# A nanobody against dihydrofolate reductase

The target was dihydrofolate reductase from Pseudomonadota.

Target sequence: MRNALIVAMSRNHVIGRNNALPWYLPGDLKYFKQATMGKPILMGRKTFDSIGRPLPGRLNLVITRDDQWEAPTGAVAEPSLESAIHRASAQAELDGAGEIMVIGGGQIYDLALPLIDRMYVTLVHDEVDGDAFFPSVDWSEWEEVGREDFQASGNNPYDYSFVVFDRKDRAK

Starting nanobody: QLQLVESGGGLVQAGGSMRLSCAASGTSSLYYAGWHRQAPGKQRELVAKIIGDSASYDDSVKGRFTISRDNTKNTVYLQMNSLKVEDTAVYYCAAVARQYDPKEYWGQGTQVTVSS

Computed backbone of the complex, before any changes:
Amino acid sequence: MRNALIVAMSRNHVIGRNNALPWYLPGDLKYFKQATMGKPILMGRKTFDSIGRPLPGRLNLVITRDDQWEAPTGAVAEPSLESAIHRASAQAELDGAGEIMVIGGGQIYDLALPLIDRMYVTLVHDEVDGDAFFPSVDWSEWEEVGREDFQASGNNPYDYSFVVFDRKDRAK
Amino acid sequence: QLQLVESGGGLVQAGGSMRLSCAASGTSSLYYAGWHRQAPGKQRELVAKIIGDSASYDDSVKGRFTISRDNTKNTVYLQMNSLKVEDTAVYYCAAVARQYDPKEYWGQGTQVTVSS
């Protein structure tokens, strides 16, 4: 069982503006769906609210301390990251999925990062204004294990890359 | 299921103005909305888009067209000023309801004809 996160960020590490992605990248939206389908997804309340409904085909775990928040059908509220990971891991085992996926936002990424084995990163190759940022990463702990590069085209003004990072073993 | 209906097209003299509307139903909000156009024999091209409160435009319409939206009516607008014969096309509204839902929805289109 692998703990993973998936994130799209700009060169200046922006992941959001006004509770939404500050870009529209159809290729990234398709990649996100393909990478997360059939896997439990873990998110904060603000990220869930920005999505607007549970994403189909995936167990949606929403981390919130608000015990009055009622999860809609298709989502489950968890009081902590640790309880969400426990429930997500149990579900992934039952479904034969190899990993659980943290999908944001910034506070949830920050809490989860010490526990993450793999990062699926979309790098948007520009600086973008935003108010939510990915946490600082010690890149010496991570190895790039996959990369696909794309150029700006049509509706998309940005070059971007899909990059996969694995956490290095302790023996490094 | 999201449905989009464009309206407001028609015949207009060069130099004139026209406002297109795109009414969205089947959702409470839109993540992305865009106006595209297709002239006869040409490829469909993006003209203007809006993400949240940020709008952007193709260079050919910058300064003449304005995209906006009214969230209370769930409607996206394209205000077209200083129209040129080259702006003649079928105009289509496209939208994405949620930021992690890759399904793009399209309207049926509305004809804009600019006469000299």
């Amino acid at each position: 069982m692998r703990n993973a996160l998936i994130v799209a960020m700009s060169r200046n590490h922006v992941i959001g503006r006004n509770n939404a992605l500050p870009w529209y990248l159809p290729g990234d939206l398709k990649y996100f769906k393909q990478a997360t389908m059939g896997k439990p997804i873990l998110m904060g309340r603000k990220t869930f609210d920005s999505i607007g409904r549970p994403l189909p085909g995936r167990l949606n775990l929403v981390i919130t301390r608000d015990d009055q928040w009622e999860a809609p059908t298709g989502a489950v509220a968890e009081p902590s990251l640790e309880s969400a990971i426990h429930r997500a891991s149990a579900q992934a085992e039952l479904d034969g999925a190899g990993e659980i996926m943290v999908i944001g936002g910034g506070q949830i990424y920050d809490l989860a990062l010490p526990l993450i084995d793999r990062m699926y990163v979309t790098l948007v190759h520009d600086e973008v204004d935003g108010d939510a940022f990915f946490p600082s990463v010690d890149w010496s702990e991570w190895e790039e294990v996959g990369r696909e590069d794309f150029q700006a085209s049509g509706n998309n003004p940005y070059d971007y890359s899909f990059v996969v990072f694995d956490r290095k073993d302790r023996a490094k | 299921q999201l449905q989009l209906v464009e309206s407001g097209g028609g015949l207009v003299q060069a130099g004139g103005s026209m406002r297109l509307s795109c009414a969205a139903s089947g959702t409470s909000s839109l993540y992305y909305a865009g106006w595209h156009r297709q002239a006869p024999g040409k490829q469909r091209e993006l003209v203007a888009k809006i993400i949240g409160d940020s709008a952007s435009y193709d260079d050919s319409v910058k300064g003449r067209f304005t995209i906006s939206r009214d969230n209370t009516k769930n409607t996206v607008y394209l205000q077209m000023n200083s129209l040129k014969v080259e702006d003649t096309a079928v105009y289509y509204c496209a939208a994405v309801a949620r930021q992690y839902d890759p399904k793009e929805y399209w309207g049926q289109g509305t004809q804009v004809t600019v006469s000299s």

All structures and changes in binding described here were predicted by computer, not measured at the bench.

## CDR3 and the target's R53 loop

With R98Y (numbered sequentially along the chain), the nanobody was predicted to rank above the starting design, and it became the current lead. In CDR3, R98 had hydrogen-bonded to the backbone of target I51, but its positive charge sat close to that of target R53. Tyrosine lay against target G52 and R53 instead. Relief of that repulsion probably outweighed losing both the backbone bond and one between binder Q99 and target S50.

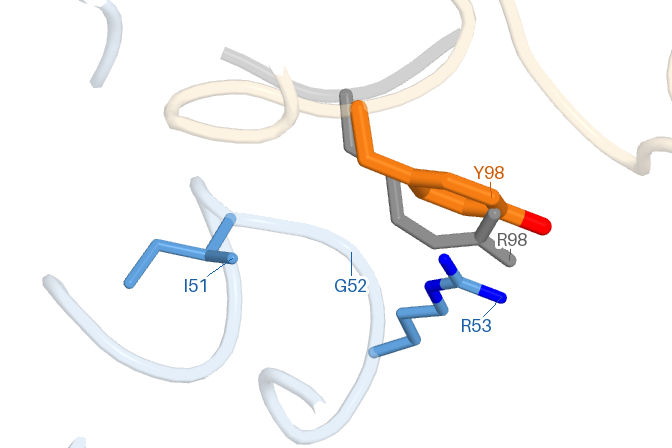
R98Y beside target I51, G52 and R53, with the old side chain gray, the new one orange and the target's residues blue. Only one of the repeated predictions is pictured each time, with dashes for its possible hydrogen bonds; the discussion ignores those that don't recur across predictions.

Incorporating Y32H+S54D+D101A was predicted to reduce affinity sharply. In the current lead, binder Y32 rested on target Y24, S54 hydrogen-bonded to target R17, and D101 formed a salt bridge with target R53. The mutant could not be placed reliably on the target, and no single mutation could be blamed.

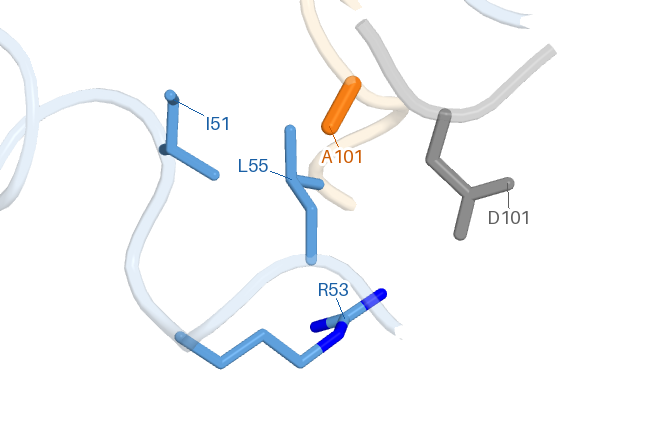
D101A with target I51, R53 and L55.

## The target's W23 loop and hydrophobic patch

For the I51L variant, binding was expected to be on par with the current lead's. The binder's own I51, in CDR2, touched target W23 and Y24, and leucine reached target P22 as well. The extra contact brought no evident benefit, so isoleucine stayed.

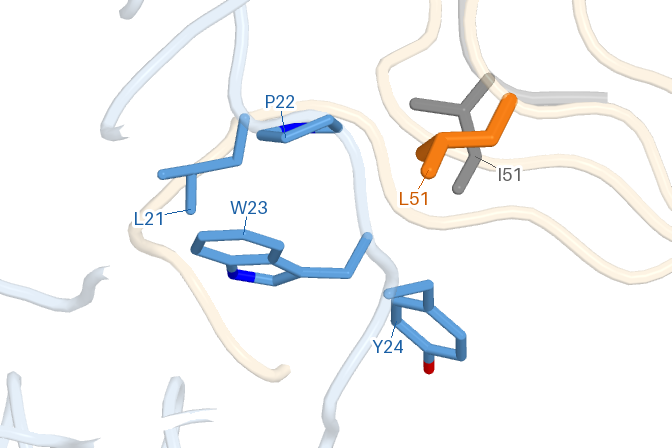
Binder mutation I51L beside target P22, W23 and Y24.

In mutant Y100F, predicted binding was roughly preserved, and the mutation was not kept. Either ring at this CDR3 position nestled among target L21, F32, I51 and L55, while binder Q99 regained its hydrogen bond to target S50 in the mutant. This hydrophobic patch seemed to have little use for the tyrosine hydroxyl.

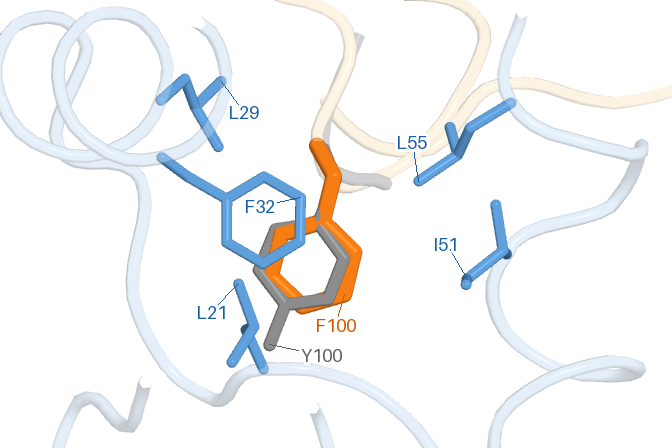
Y100F among target L21, F32, I51 and L55.

The computed affinity of V96I+Y98D+E104M came out far behind the current lead's, with no dependable pose. Binder V96 and E104 had met target Y24, through packing and a hydrogen bond respectively, while Y98 covered target G52 and R53. Disturbing both areas of CDR3 contact at once may have been too much.

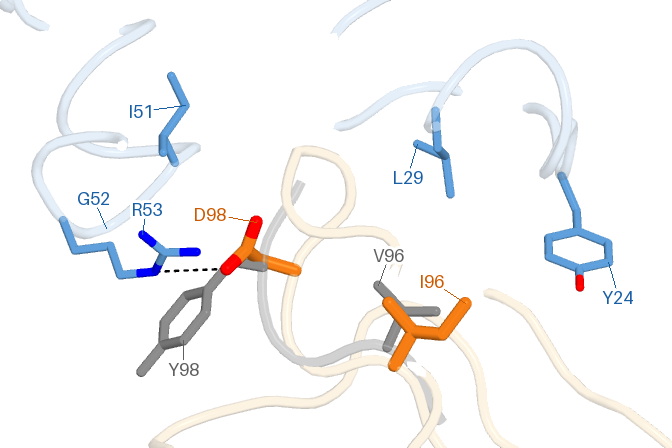
Y98D and V96I with target Y24, G52 and R53.

With I51V, the design likely ranked alongside the current lead, which stayed in place. The smaller valine still reached target W23 and Y24, and a salt bridge appeared between binder D53 and target R17. This CDR2 site appeared tolerant of modest changes in aliphatic shape.

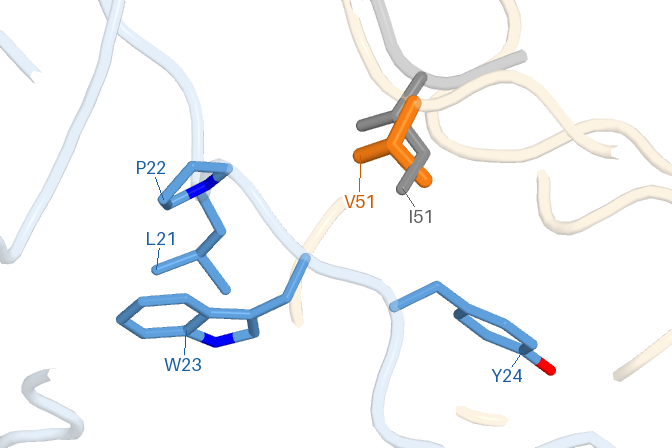
Binder mutation I51V beside target P22, W23 and Y24.

## CDR1 and the target's Y24

Introducing Y31F+Y32S+D101G was predicted to weaken binding greatly, and no convincing complex emerged. Binder Y31 had touched target L21 and hydrogen-bonded to the backbone of target W23. The mutations removed its hydroxyl, the Y32 ring that met target Y24, and the charge paired with target R53, and any of those losses could have mattered.

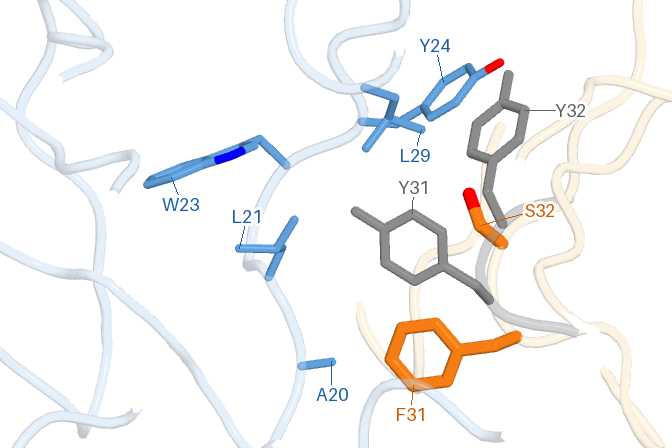
Y31F and Y32S, laid onto the earlier design's pose, near target L21, W23 and Y24.

For the Y32W variant, binding was expected to be far weaker than the current lead's. Tryptophan still lay on target Y24, and binder E104 now packed there too, while binder Q99 traded its hydrogen bond to the target's L21 backbone for one to S50. These small shifts did not explain so large a drop, though the bulkier ring may have fitted poorly.

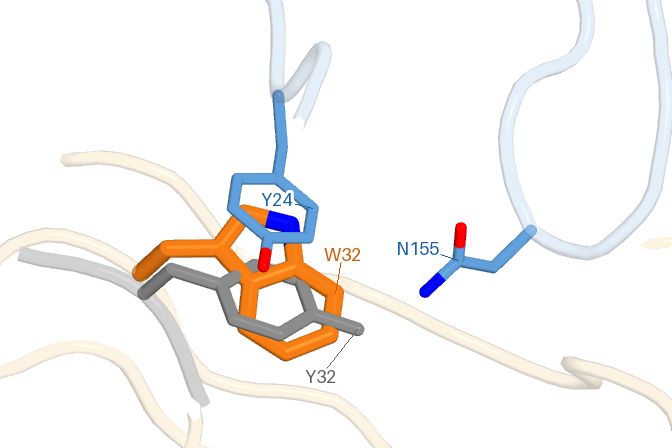
Y32W with target Y24 and N155.

In mutant Y32G, predicted binding was severely diminished. Glycine left no side chain to rest on target Y24, and the nanobody's position became uncertain. Together with the tryptophan result, this suggested that the site needed something close to tyrosine's size and shape, and Y32 was retained.

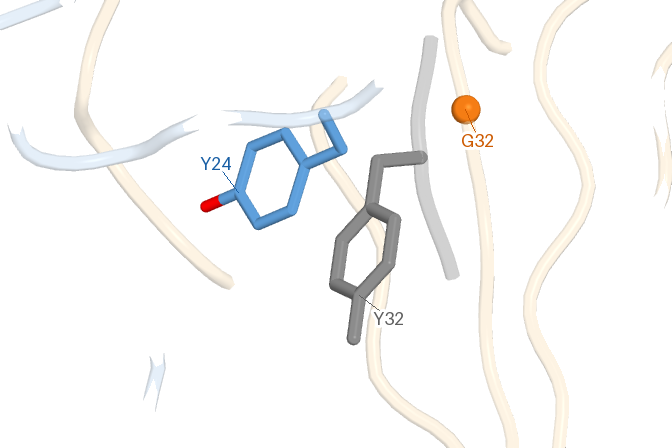
Y32G beside target Y24.

## CDR3 between the target's helices

The computed affinity of I51L+Q99M+P102D came out ahead, and this design became the current lead. Binder L51 again reached target P22. M99 gave up glutamine's hydrogen bond to the target's L21 backbone but spread across target A20, L21, S50 and I51. Where proline had leaned on target L29, K30 and K33, D102 kept the L29 contact and formed a salt bridge with K33. Since I51L alone had been neutral, the CDR3 mutations were the likelier source of the gain, although neither was isolated.

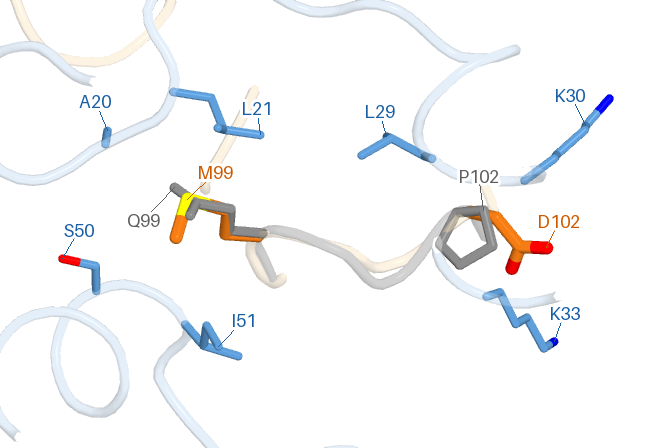
Q99M and P102D with target A20, L21, L29, K33, S50 and I51.

With L51M+Y100V+D102Q, the design likely ranked far below the current lead, and its pose was unreliable. Methionine replaced the leucine lying along target P22, W23 and Y24, valine offered the hydrophobic patch less bulk, and glutamine could not form a salt bridge with target K33. Their separate costs remained unknown.

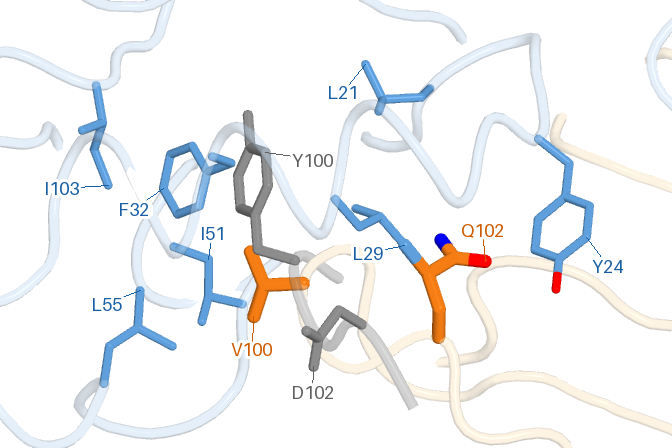
Y100V and D102Q with target L21, L29, F32, I51 and L55.

Incorporating Y100E was predicted to cut affinity drastically, leaving no credible bound arrangement. Tyrosine had been surrounded by target L21, F32, I51 and L55. A carboxylate there would presumably have to shed water without those side chains offering a polar partner.

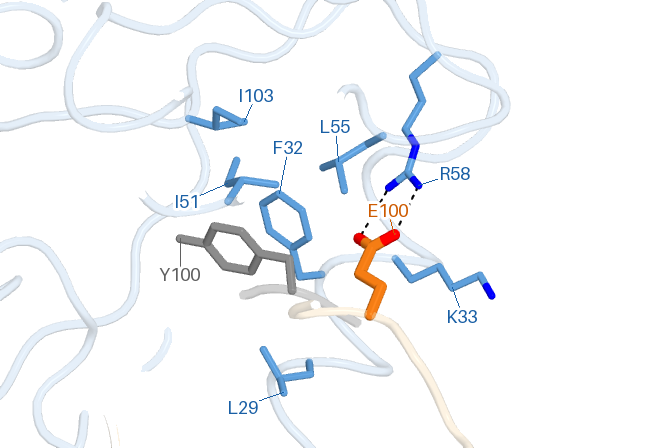
Y100E near target F32, I51 and L55.

For the Y98G variant, binding was expected to be much weaker than the current lead's. Glycine lost the packing against target G52 and R53 and only grazed target S50 and I51, while binder L51 slipped off target P22. Avoiding a positive charge at 98 was apparently not enough, and the ring itself seemed to contribute.

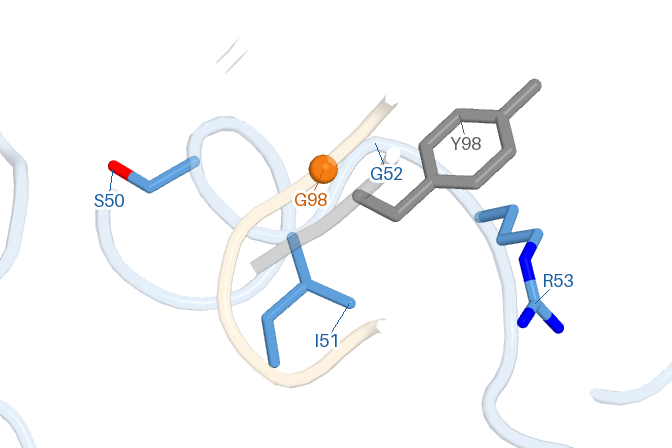
Y98G with target S50, I51, G52 and R53.

In mutant M99F, modelled binding was greatly diminished. Phenylalanine touched target A20, L21, S50 and I51 just as methionine had, and only the contact between binder L51 and target P22 disappeared. That hardly accounted for the loss, but a flexible chain may have followed this surface better than a rigid ring.

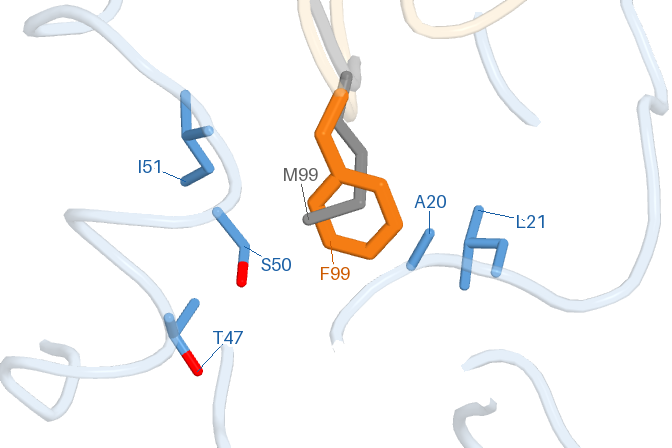
M99F among target A20, L21, S50 and I51.

The predicted affinity of D102L came out behind the current lead's, though less dramatically. Leucine lay against target L29 and K30 but forfeited the salt bridge to K33. Among other shifts, binder E104 lost its hydrogen bond to target Y24. An acid seemed to suit this lysine-bearing helix better than a hydrophobic side chain, so D102 stayed.

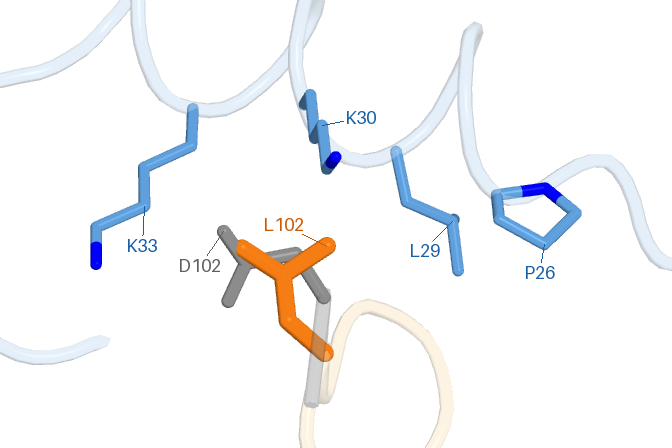
D102L beside target L29, K30 and K33.

## CDR1 and CDR3 along the target's loops

With A33V, the design likely ranked above the current lead, and it took over that role. Neither alanine nor valine at this CDR1 position made a lasting contact with the target. Nearby, binder Y31 moved its packing from target L21 to A20, and its hydrogen bond from the backbone of target W23 to that of L21, while binder L51 lost target P22. Valine may have helped indirectly by adjusting how CDR1 sat.

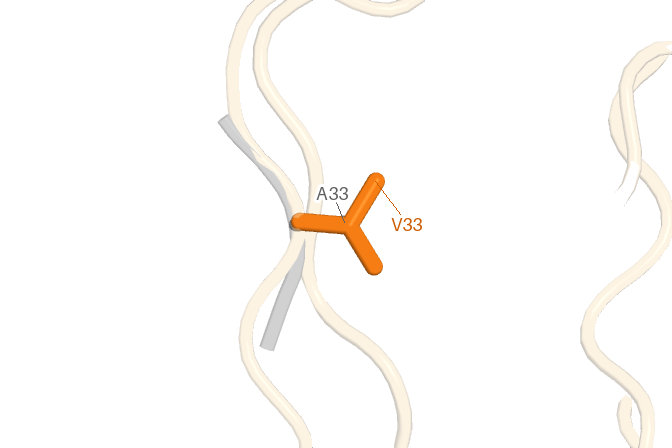
A33V, with no target residue close enough to be drawn.

Introducing the reversion Y98R was predicted to reduce affinity steeply. Arginine hydrogen-bonded to the backbone of target G52 but again brought its charge up against target R53. Other contacts shifted both ways, with binder Y100 losing target L55 and binder D102 losing target L29. The result reinforced the case for repulsion at this position.

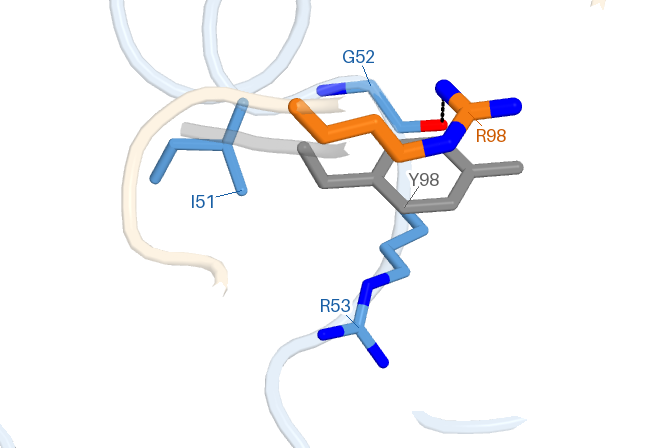
Y98R beside target I51, G52 and R53.

For the Y32V+Y100V+D101F variant, binding was expected to be far weaker than the current lead's, and no trustworthy pose was found. The design gave up the rings facing target Y24 and the hydrophobic patch, along with the salt bridge to target R53, so the loss could not be assigned to one site.

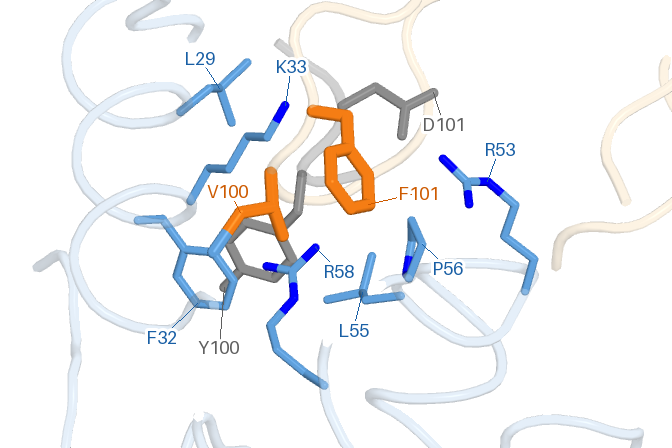
Y100V and D101F with target F32, R53 and L55.

## The interface as a whole

The best design carried A33V+I51L+R98Y+Q99M+P102D. It was predicted to bind far better than the starting nanobody, with moderate confidence in its modelled interface.

Final sequence: QLQLVESGGGLVQAGGSMRLSCAASGTSSLYYVGWHRQAPGKQRELVAKILGDSASYDDSVKGRFTISRDNTKNTVYLQMNSLKVEDTAVYYCAAVAYMYDDKEYWGQGTQVTVSS

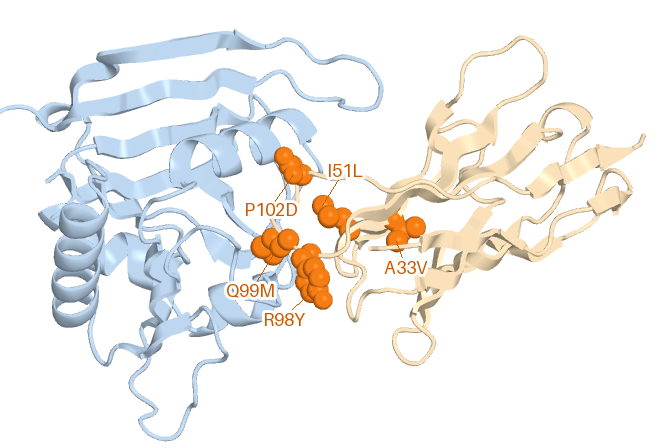
The final complex, with the target pale blue, the binder pale orange and the side chains that differ from the start as orange spheres.

The predictions favored an interface carried mainly by CDR3. They called for tyrosine at binder position 98 against target G52 and R53, flexible methionine at 99 across target A20, S50 and I51, and tyrosine or phenylalanine at 100 in the hydrophobic patch. Acids at binder 101 and 102 matched target R53 and K33, although D101 was never changed alone. Target Y24 was held by binder Y32, V96 and E104. Valine was preferred over alanine at binder 33, while binder 51 accepted isoleucine, leucine or valine.

On the binder, the predictions argued against arginine or glycine at 98, phenylalanine at 99, an acid at 100, leucine in place of the acid at 102, and a much larger or smaller residue at 32. Overall, they favored closely fitting rings and nonpolar chains, with negative charge placed where the target offered a positive partner.